# Shaping a nanobody against a DUF6314 protein

The target is a DUF6314 domain-containing protein from Paracoccaceae. The site consists of β-strands and neighbouring loops that mix aromatic, aliphatic and charged side chains.

Target sequence: MTRAITDFEGSWQISRSIDDRFGGQKAAFEGTATLIPCQDGSWKWEESGYLTLGEDAPIKATRIYYWRPAPPQIEVFFEDGRPFHSFDPSGADTAAHWCDPDDYRAQYEFKDWPQWQAIWRVKGPLKDYEMISRYTRA

Starting nanobody: QVQLVESGGGLVQAGGSLRLSCAASGFTDGILAMAWFRRAPGKEREFVAAIYWRRGKTFYTDSVKGRFTISRDHAKNTVSLQMNSLRPEDTAVYYCATEVGYEDDAYWGQGTRVTVSA

Co-folded model of the target and the binder:
Amino acid sequence: MTRAITDFEGSWQISRSIDDRFGGQKAAFEGTATLIPCQDGSWKWEESGYLTLGEDAPIKATRIYYWRPAPPQIEVFFEDGRPFHSFDPSGADTAAHWCDPDDYRAQYEFKDWPQWQAIWRVKGPLKDYEMISRYTRA
Amino acid sequence: QVQLVESGGGLVQAGGSLRLSCAASGFTDGILAMAWFRRAPGKEREFVAAIYWRRGKTFYTDSVKGRFTISRDHAKNTVSLQMNSLRPEDTAVYYCATEVGYEDDAYWGQGTRVTVSA
């Protein structure tokens, strides 16, 4: 199945589990994301929901990335415009890697589209975690 | 967003002590860790010490073990670095850093200068 950035447009439910080895805790996020086109050809990915650290009370959490089509990939940028990573949206799964200064490694899995997930391993001076993000249409 | 303000830097003779402090303000719920880094003249920024915010586990670079102690105060959202037995090679600008949430960059303070004279 061939997918492009337009196939991600709209609203998504997010269920995210985090094994935070640096902090010695489990964490979870439940929320939503939207991917909406901007006038400049980028697409705004905006997450909103609640992060639970261990057994603590939930904390409201939000996050913005910008996506740009760069066939055969999608390029992802942090909110401030710095590059993050790229991934190929069209296969059954794909790997992405970015390091500046933290080492981010992702495995995207699209075999159950429109359900999809990303598995992240992240290491840095203040980070050592594994995170699974699962997305379903909202 | 998170703002970090360092204080406590200054000039001290070798063998002396200083205590650095860093206060976090703004969007501080979800602090995962706080740390100190330093940049000596002509060198890249290097890790000094870190503390896990919830569980309090500490990490130190080898050159400061036994001399520096990192600690935290949850009520004030403050991390401190007690620096004892200071050496001229500890001369640097010391930066506070924190991680808030996942999939985000660390936040950094403006730095506080420490000068250790022979």

All structures and binding outcomes here come from computer prediction rather than measurement. Numbering is sequential along each chain and follows no antibody scheme. Each mutant is built on and compared with the reference, the best design so far.

## The three CDR loops

What does D29→V do in the binder's CDR1, where the aspartate rests against target I59? Predicted binding stays about the same, so the starting design remains the reference. Valine meets target A61 instead, apparently trading one modest contact for another.

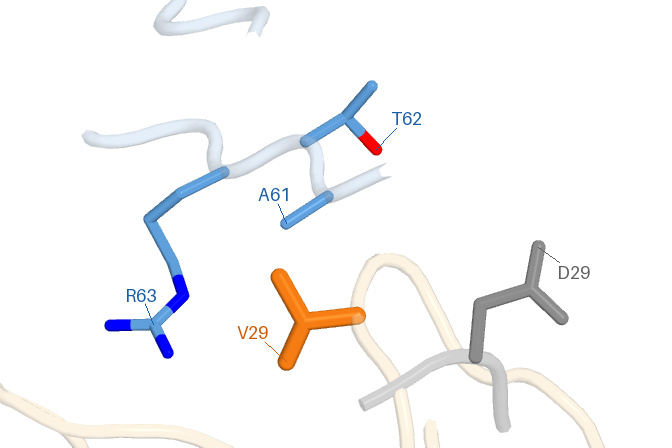
The D29→V swap near target A61, T62 and R63, with the old side chain overlaid in gray, the new one in orange and target residues in blue. Throughout, dashed lines are the polar contacts of just the one model drawn; the description keeps to bonds found in a majority of the models.

Binder R54 in CDR2 forms a salt bridge with target D56, as does binder D105 in CDR3 with target R82. How does R54→Y/D105→E fare? It is level by the score and is not kept. Glutamate preserves the bridge to R82, while tyrosine leaves D56 for target L53. New hydrogen bonds to target Q25 and T62 may offset the lost charge pair.

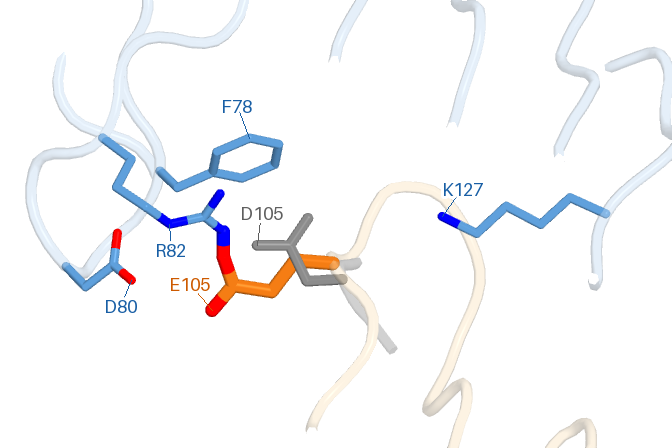
The D105→E swap among target F78, D80, R82 and K127.

What about A35→W, which enlarges a CDR1 side chain touching target L126? It is expected neither to help nor to hurt, and alanine stays. Tryptophan touches the same leucine, which gains a contact with binder F47 and loses one with binder E99. The packing seems merely redistributed.

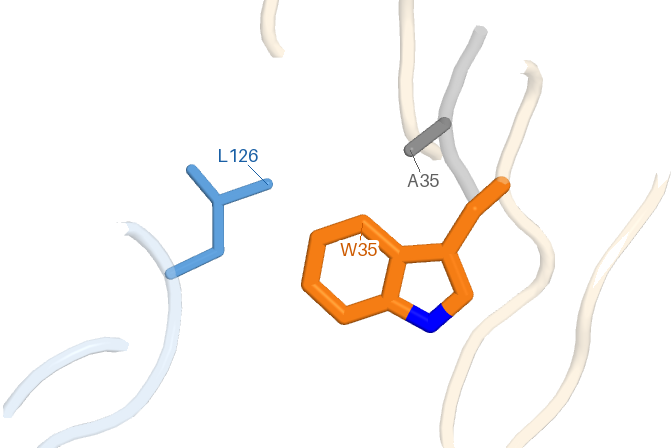
The A35→W swap beside target L126.

## CDR3 and the target's strands

Binder Y102 lies against target I18, D20, A27, L53 and Y129, hydrogen-bonding to D20 and, through its backbone, to target R63. What follows from Y102→I? The swap is predicted to impair binding and is dropped. The mutant cannot be placed reliably on the target, so its contacts are unknown. Isoleucine probably lacks the reach to fill this site, and it has no hydroxyl to offer D20.

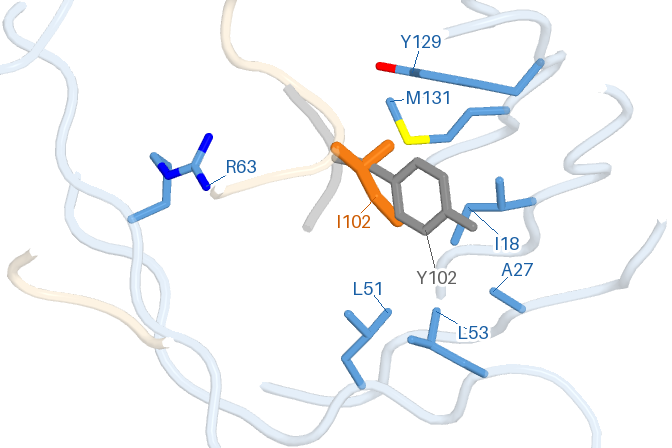
The Y102→I swap with target I18, A27, L51, L53 and Y129.

Binder E103 hydrogen-bonds to target Y65 and W120, touches M131 and sits near the like charge of E47, while its backbone bonds to target R63, Y65 and Y129. What happens with D29→F/E103→V, which also replaces the aspartate beside target I59? The mutant roughly ties by the score, and neither swap is kept. Phenylalanine reaches target A61 and T62. Valine nestles among target F84, W120, Y129 and M131, so nonpolar packing and less repulsion may balance the lost hydrogen bonds.

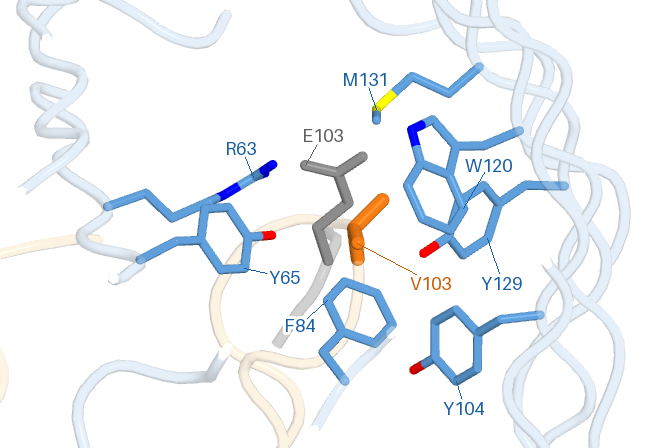
The E103→V swap among target Y65, F84, W120, Y129 and M131.

Binder Y52 in CDR2 leans on target F22 and G23. How does Y52→F/Y102→L fare, altering both this tyrosine and the one bonded to target D20? It is inferior by the score and is set aside. There is no trustworthy pose to inspect, and the swaps cannot be separated, but the result fits a preference for tyrosine over aliphatic residues at 102.

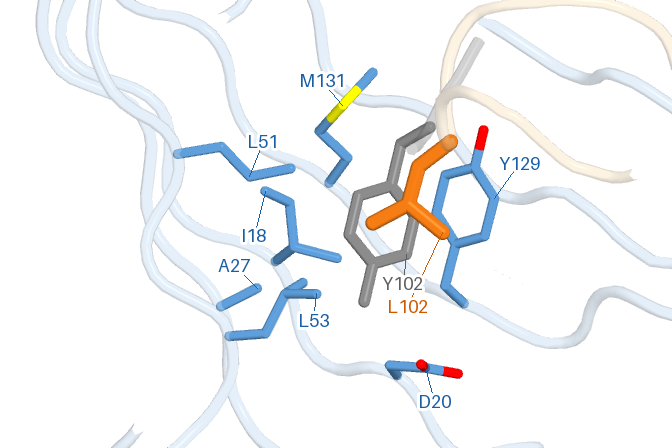
The Y102→L swap with target I18, D20, A27, L53 and Y129.

What does D104→P do to a binder residue whose backbone hydrogen-bonds to target K127? It is predicted to improve binding, and this mutant becomes the reference. Proline settles against target Y65, F78, F84 and Y104, with a backbone hydrogen bond to the last. Its nonpolar ring probably suits this aromatic cluster and may stiffen the loop. Next door, binder E103 loses its bonds to Y65 but escapes target E47.

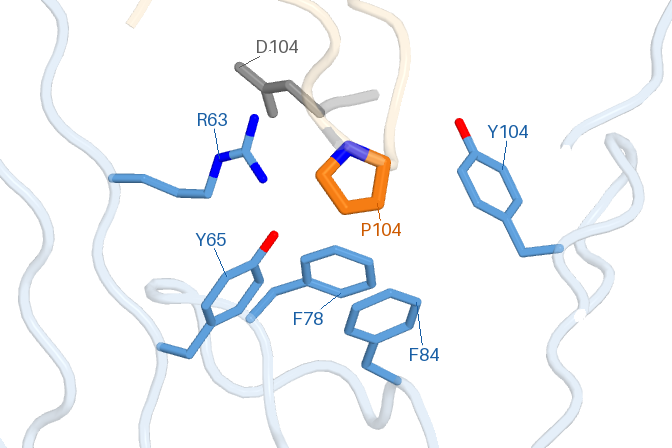
The D104→P swap among target Y65, F78, F84 and Y104.

## CDR2, CDR3 and the target's loops

Binder A50 only grazes target L126. What comes of A50→H? Predicted binding is essentially unchanged, and the reference stands. Histidine makes fuller contact with the leucine, though the cost of partly burying a polar ring may cancel the gain.

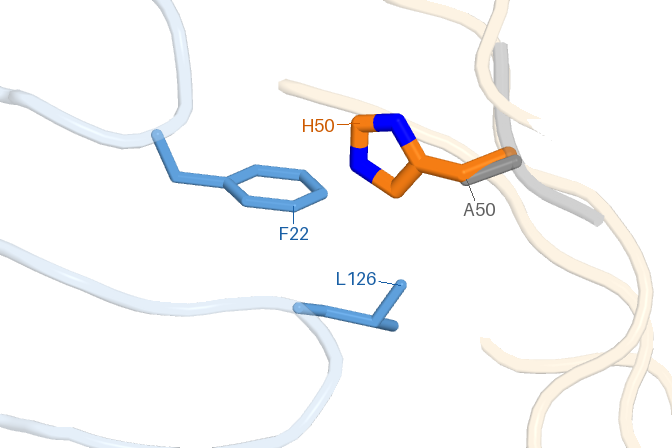
The A50→H swap near target F22 and L126.

In the reference, binder R55 just brushes target Q25, and binder A106 has no lasting partner. How does R55→K/A106→D compare? It is superior by the score, and both swaps enter the reference. Lysine makes no persistent contact, while aspartate forms a salt bridge with target K127 despite the nearby negative charge of target D102. That bridge plausibly outweighs a few contacts lost elsewhere, although neither swap is tested alone.

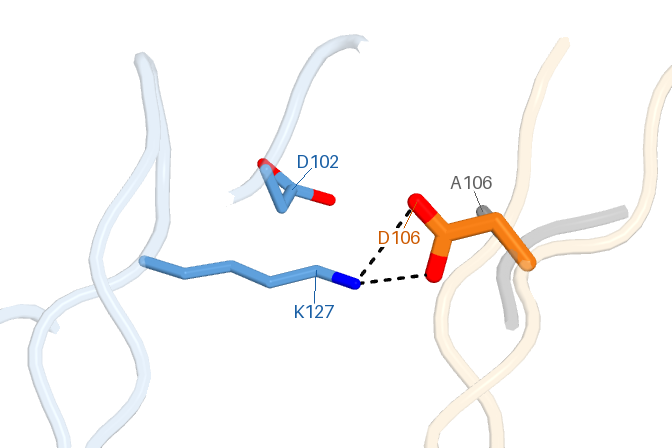
The A106→D swap beside target D102 and K127.

Binder D105 now touches target F78 as well as pairing with R82. What is the effect of D105→L? Modelled binding holds about steady, so the reference keeps aspartate. Leucine lies against both target residues, suggesting that nonpolar contact can stand in for the salt bridge.

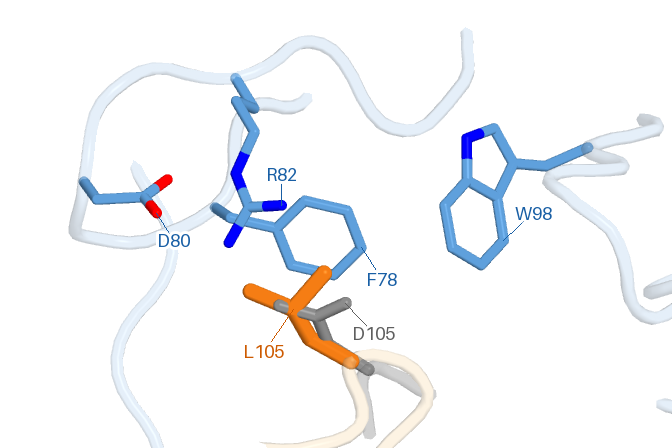
The D105→L swap among target F78, D80, R82 and W98.

And K57→R, at a CDR2 position with no stable hold on the target? It makes no appreciable difference by the score and is left out. Arginine keeps the charge and only skims target F22, probably too little to matter.

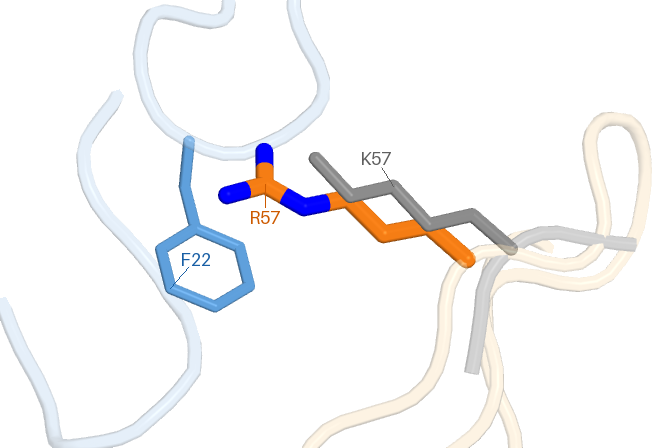
The K57→R swap near target F22.

Binder Y52 covers target F22 and G23 and now hydrogen-bonds to the G23 backbone, while binder D105 still meets target F78 and R82. What does Y52→S/D105→L bring? It is predicted to improve binding greatly and becomes the reference. Serine still touches F22, leucine rests on F78 and R82, and binder A33 gains contact with target F22 and L126, though some other packing is lost. Since the leucine swap alone is neutral on the same reference, serine appears decisive, possibly in cooperation with it. Removing the bulky ring may let the binder sit more snugly around F22.

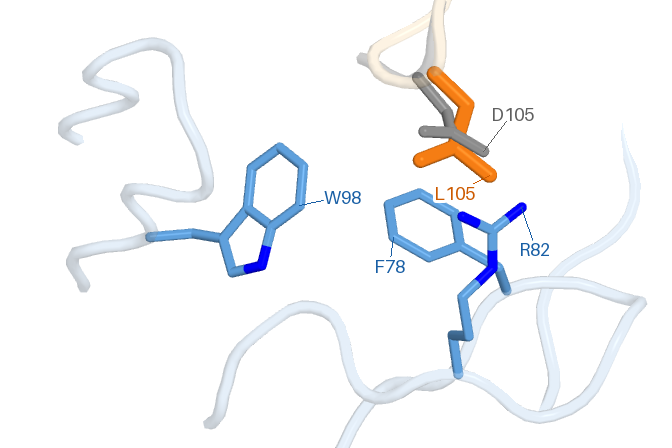
The D105→L swap with target F78, R82 and W98.

Binder S52 touches target F22, and binder P104 lies against target F78, F84 and Y104. Where does S52→D/P104→T lead? The pair is expected to hurt badly and is discarded. Aspartate loses F22 and scarcely reaches target G23. Threonine retains the backbone hydrogen bonds but exchanges the aromatic packing for contact with target R63. Either loss could explain the decline.

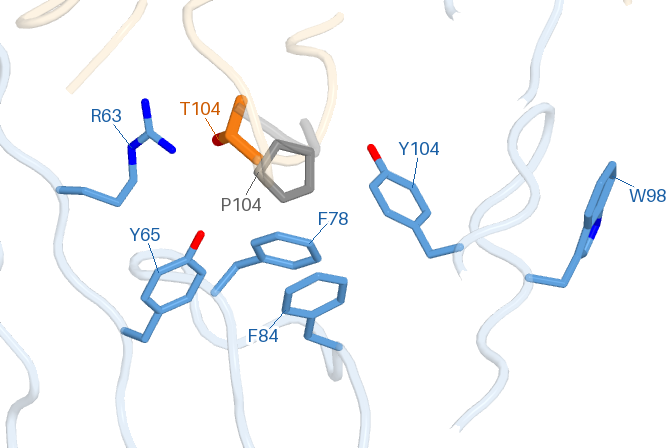
The P104→T swap among target R63, F78, F84 and Y104.

What of D29→L/L105→W, given that binder D29 touches target I59 and binder L105 rests on target F78 and R82? This mutant is far inferior by the score, so the reference holds. L29 keeps the I59 contact, but W105 makes only a backbone hydrogen bond to R82. The binder shifts, and its L32 and A33 lose their packing. Tryptophan's bulk is the likelier cause, since earlier swaps at 29 appear tolerated, but it is not isolated here.

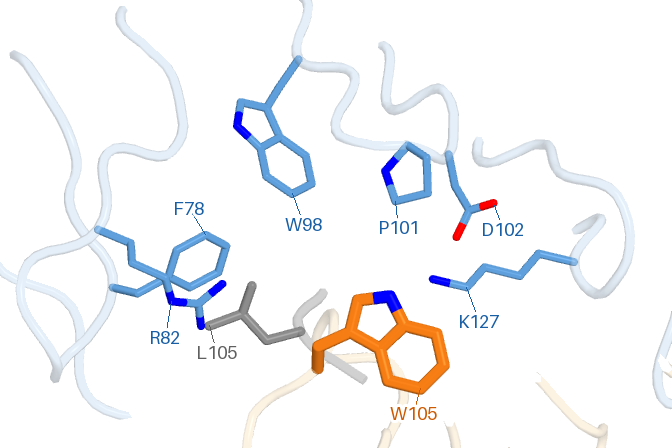
The L105→W swap near target F78, R82, W98 and D102.

Binder A50 now sits at the edge of contact with target F22, P125 and L126. How does A50→K fare? It is predicted to impair binding, and alanine is retained. Lysine presses against all three and hydrogen-bonds to the P125 backbone, while binder A33 loses L126 and binder F59 loses F22. Histidine is tolerated in an earlier reference, so burying a charge among nonpolar residues may matter more than size alone.

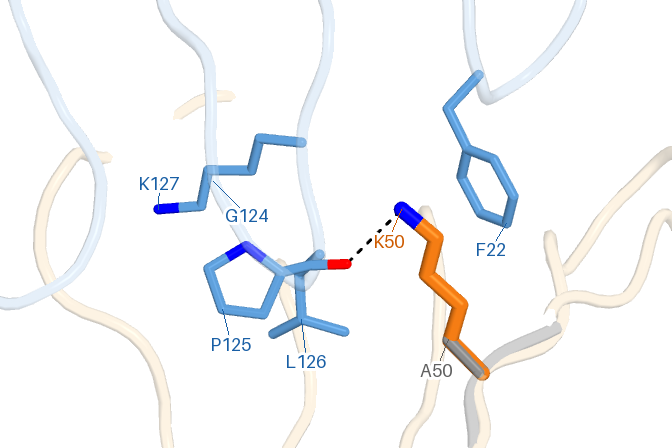
The A50→K swap among target F22, P125 and L126.

## The whole interface

The best design carries Y52→S/R55→K/D104→P/D105→L/A106→D. It is far superior to the start by the score, and its interface is predicted with confidence.

Final nanobody: QVQLVESGGGLVQAGGSLRLSCAASGFTDGILAMAWFRRAPGKEREFVAAISWRKGKTFYTDSVKGRFTISRDHAKNTVSLQMNSLRPEDTAVYYCATEVGYEPLDYWGQGTRVTVSA

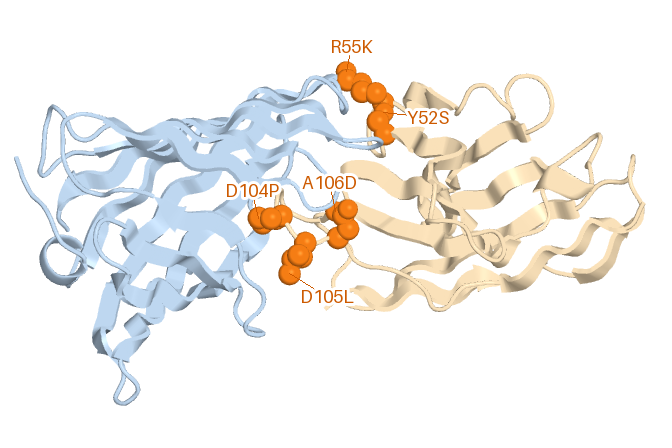
The final complex, with the target in pale blue, the binder in pale orange and side chains that differ from the start as orange spheres.

The predictions favor an interface centred on the binder's CDR3. Tyrosine at 102 spans a largely nonpolar patch and bonds to target D20, and proline at 104 fits against target F78, F84 and Y104. Leucine at 105 suits target F78 and R82, while aspartate at 106 pairs with target K127. Around target F22 and L126, the favored design presents small side chains, with serine at 52 and alanine at 33 and 50.

Binder positions 29, 35 and 57 look more forgiving. The predictions argue against aliphatic replacements at 102 and lysine at 50 and, less certainly because they come from paired swaps, against aspartate at 52, threonine at 104 and tryptophan at 105.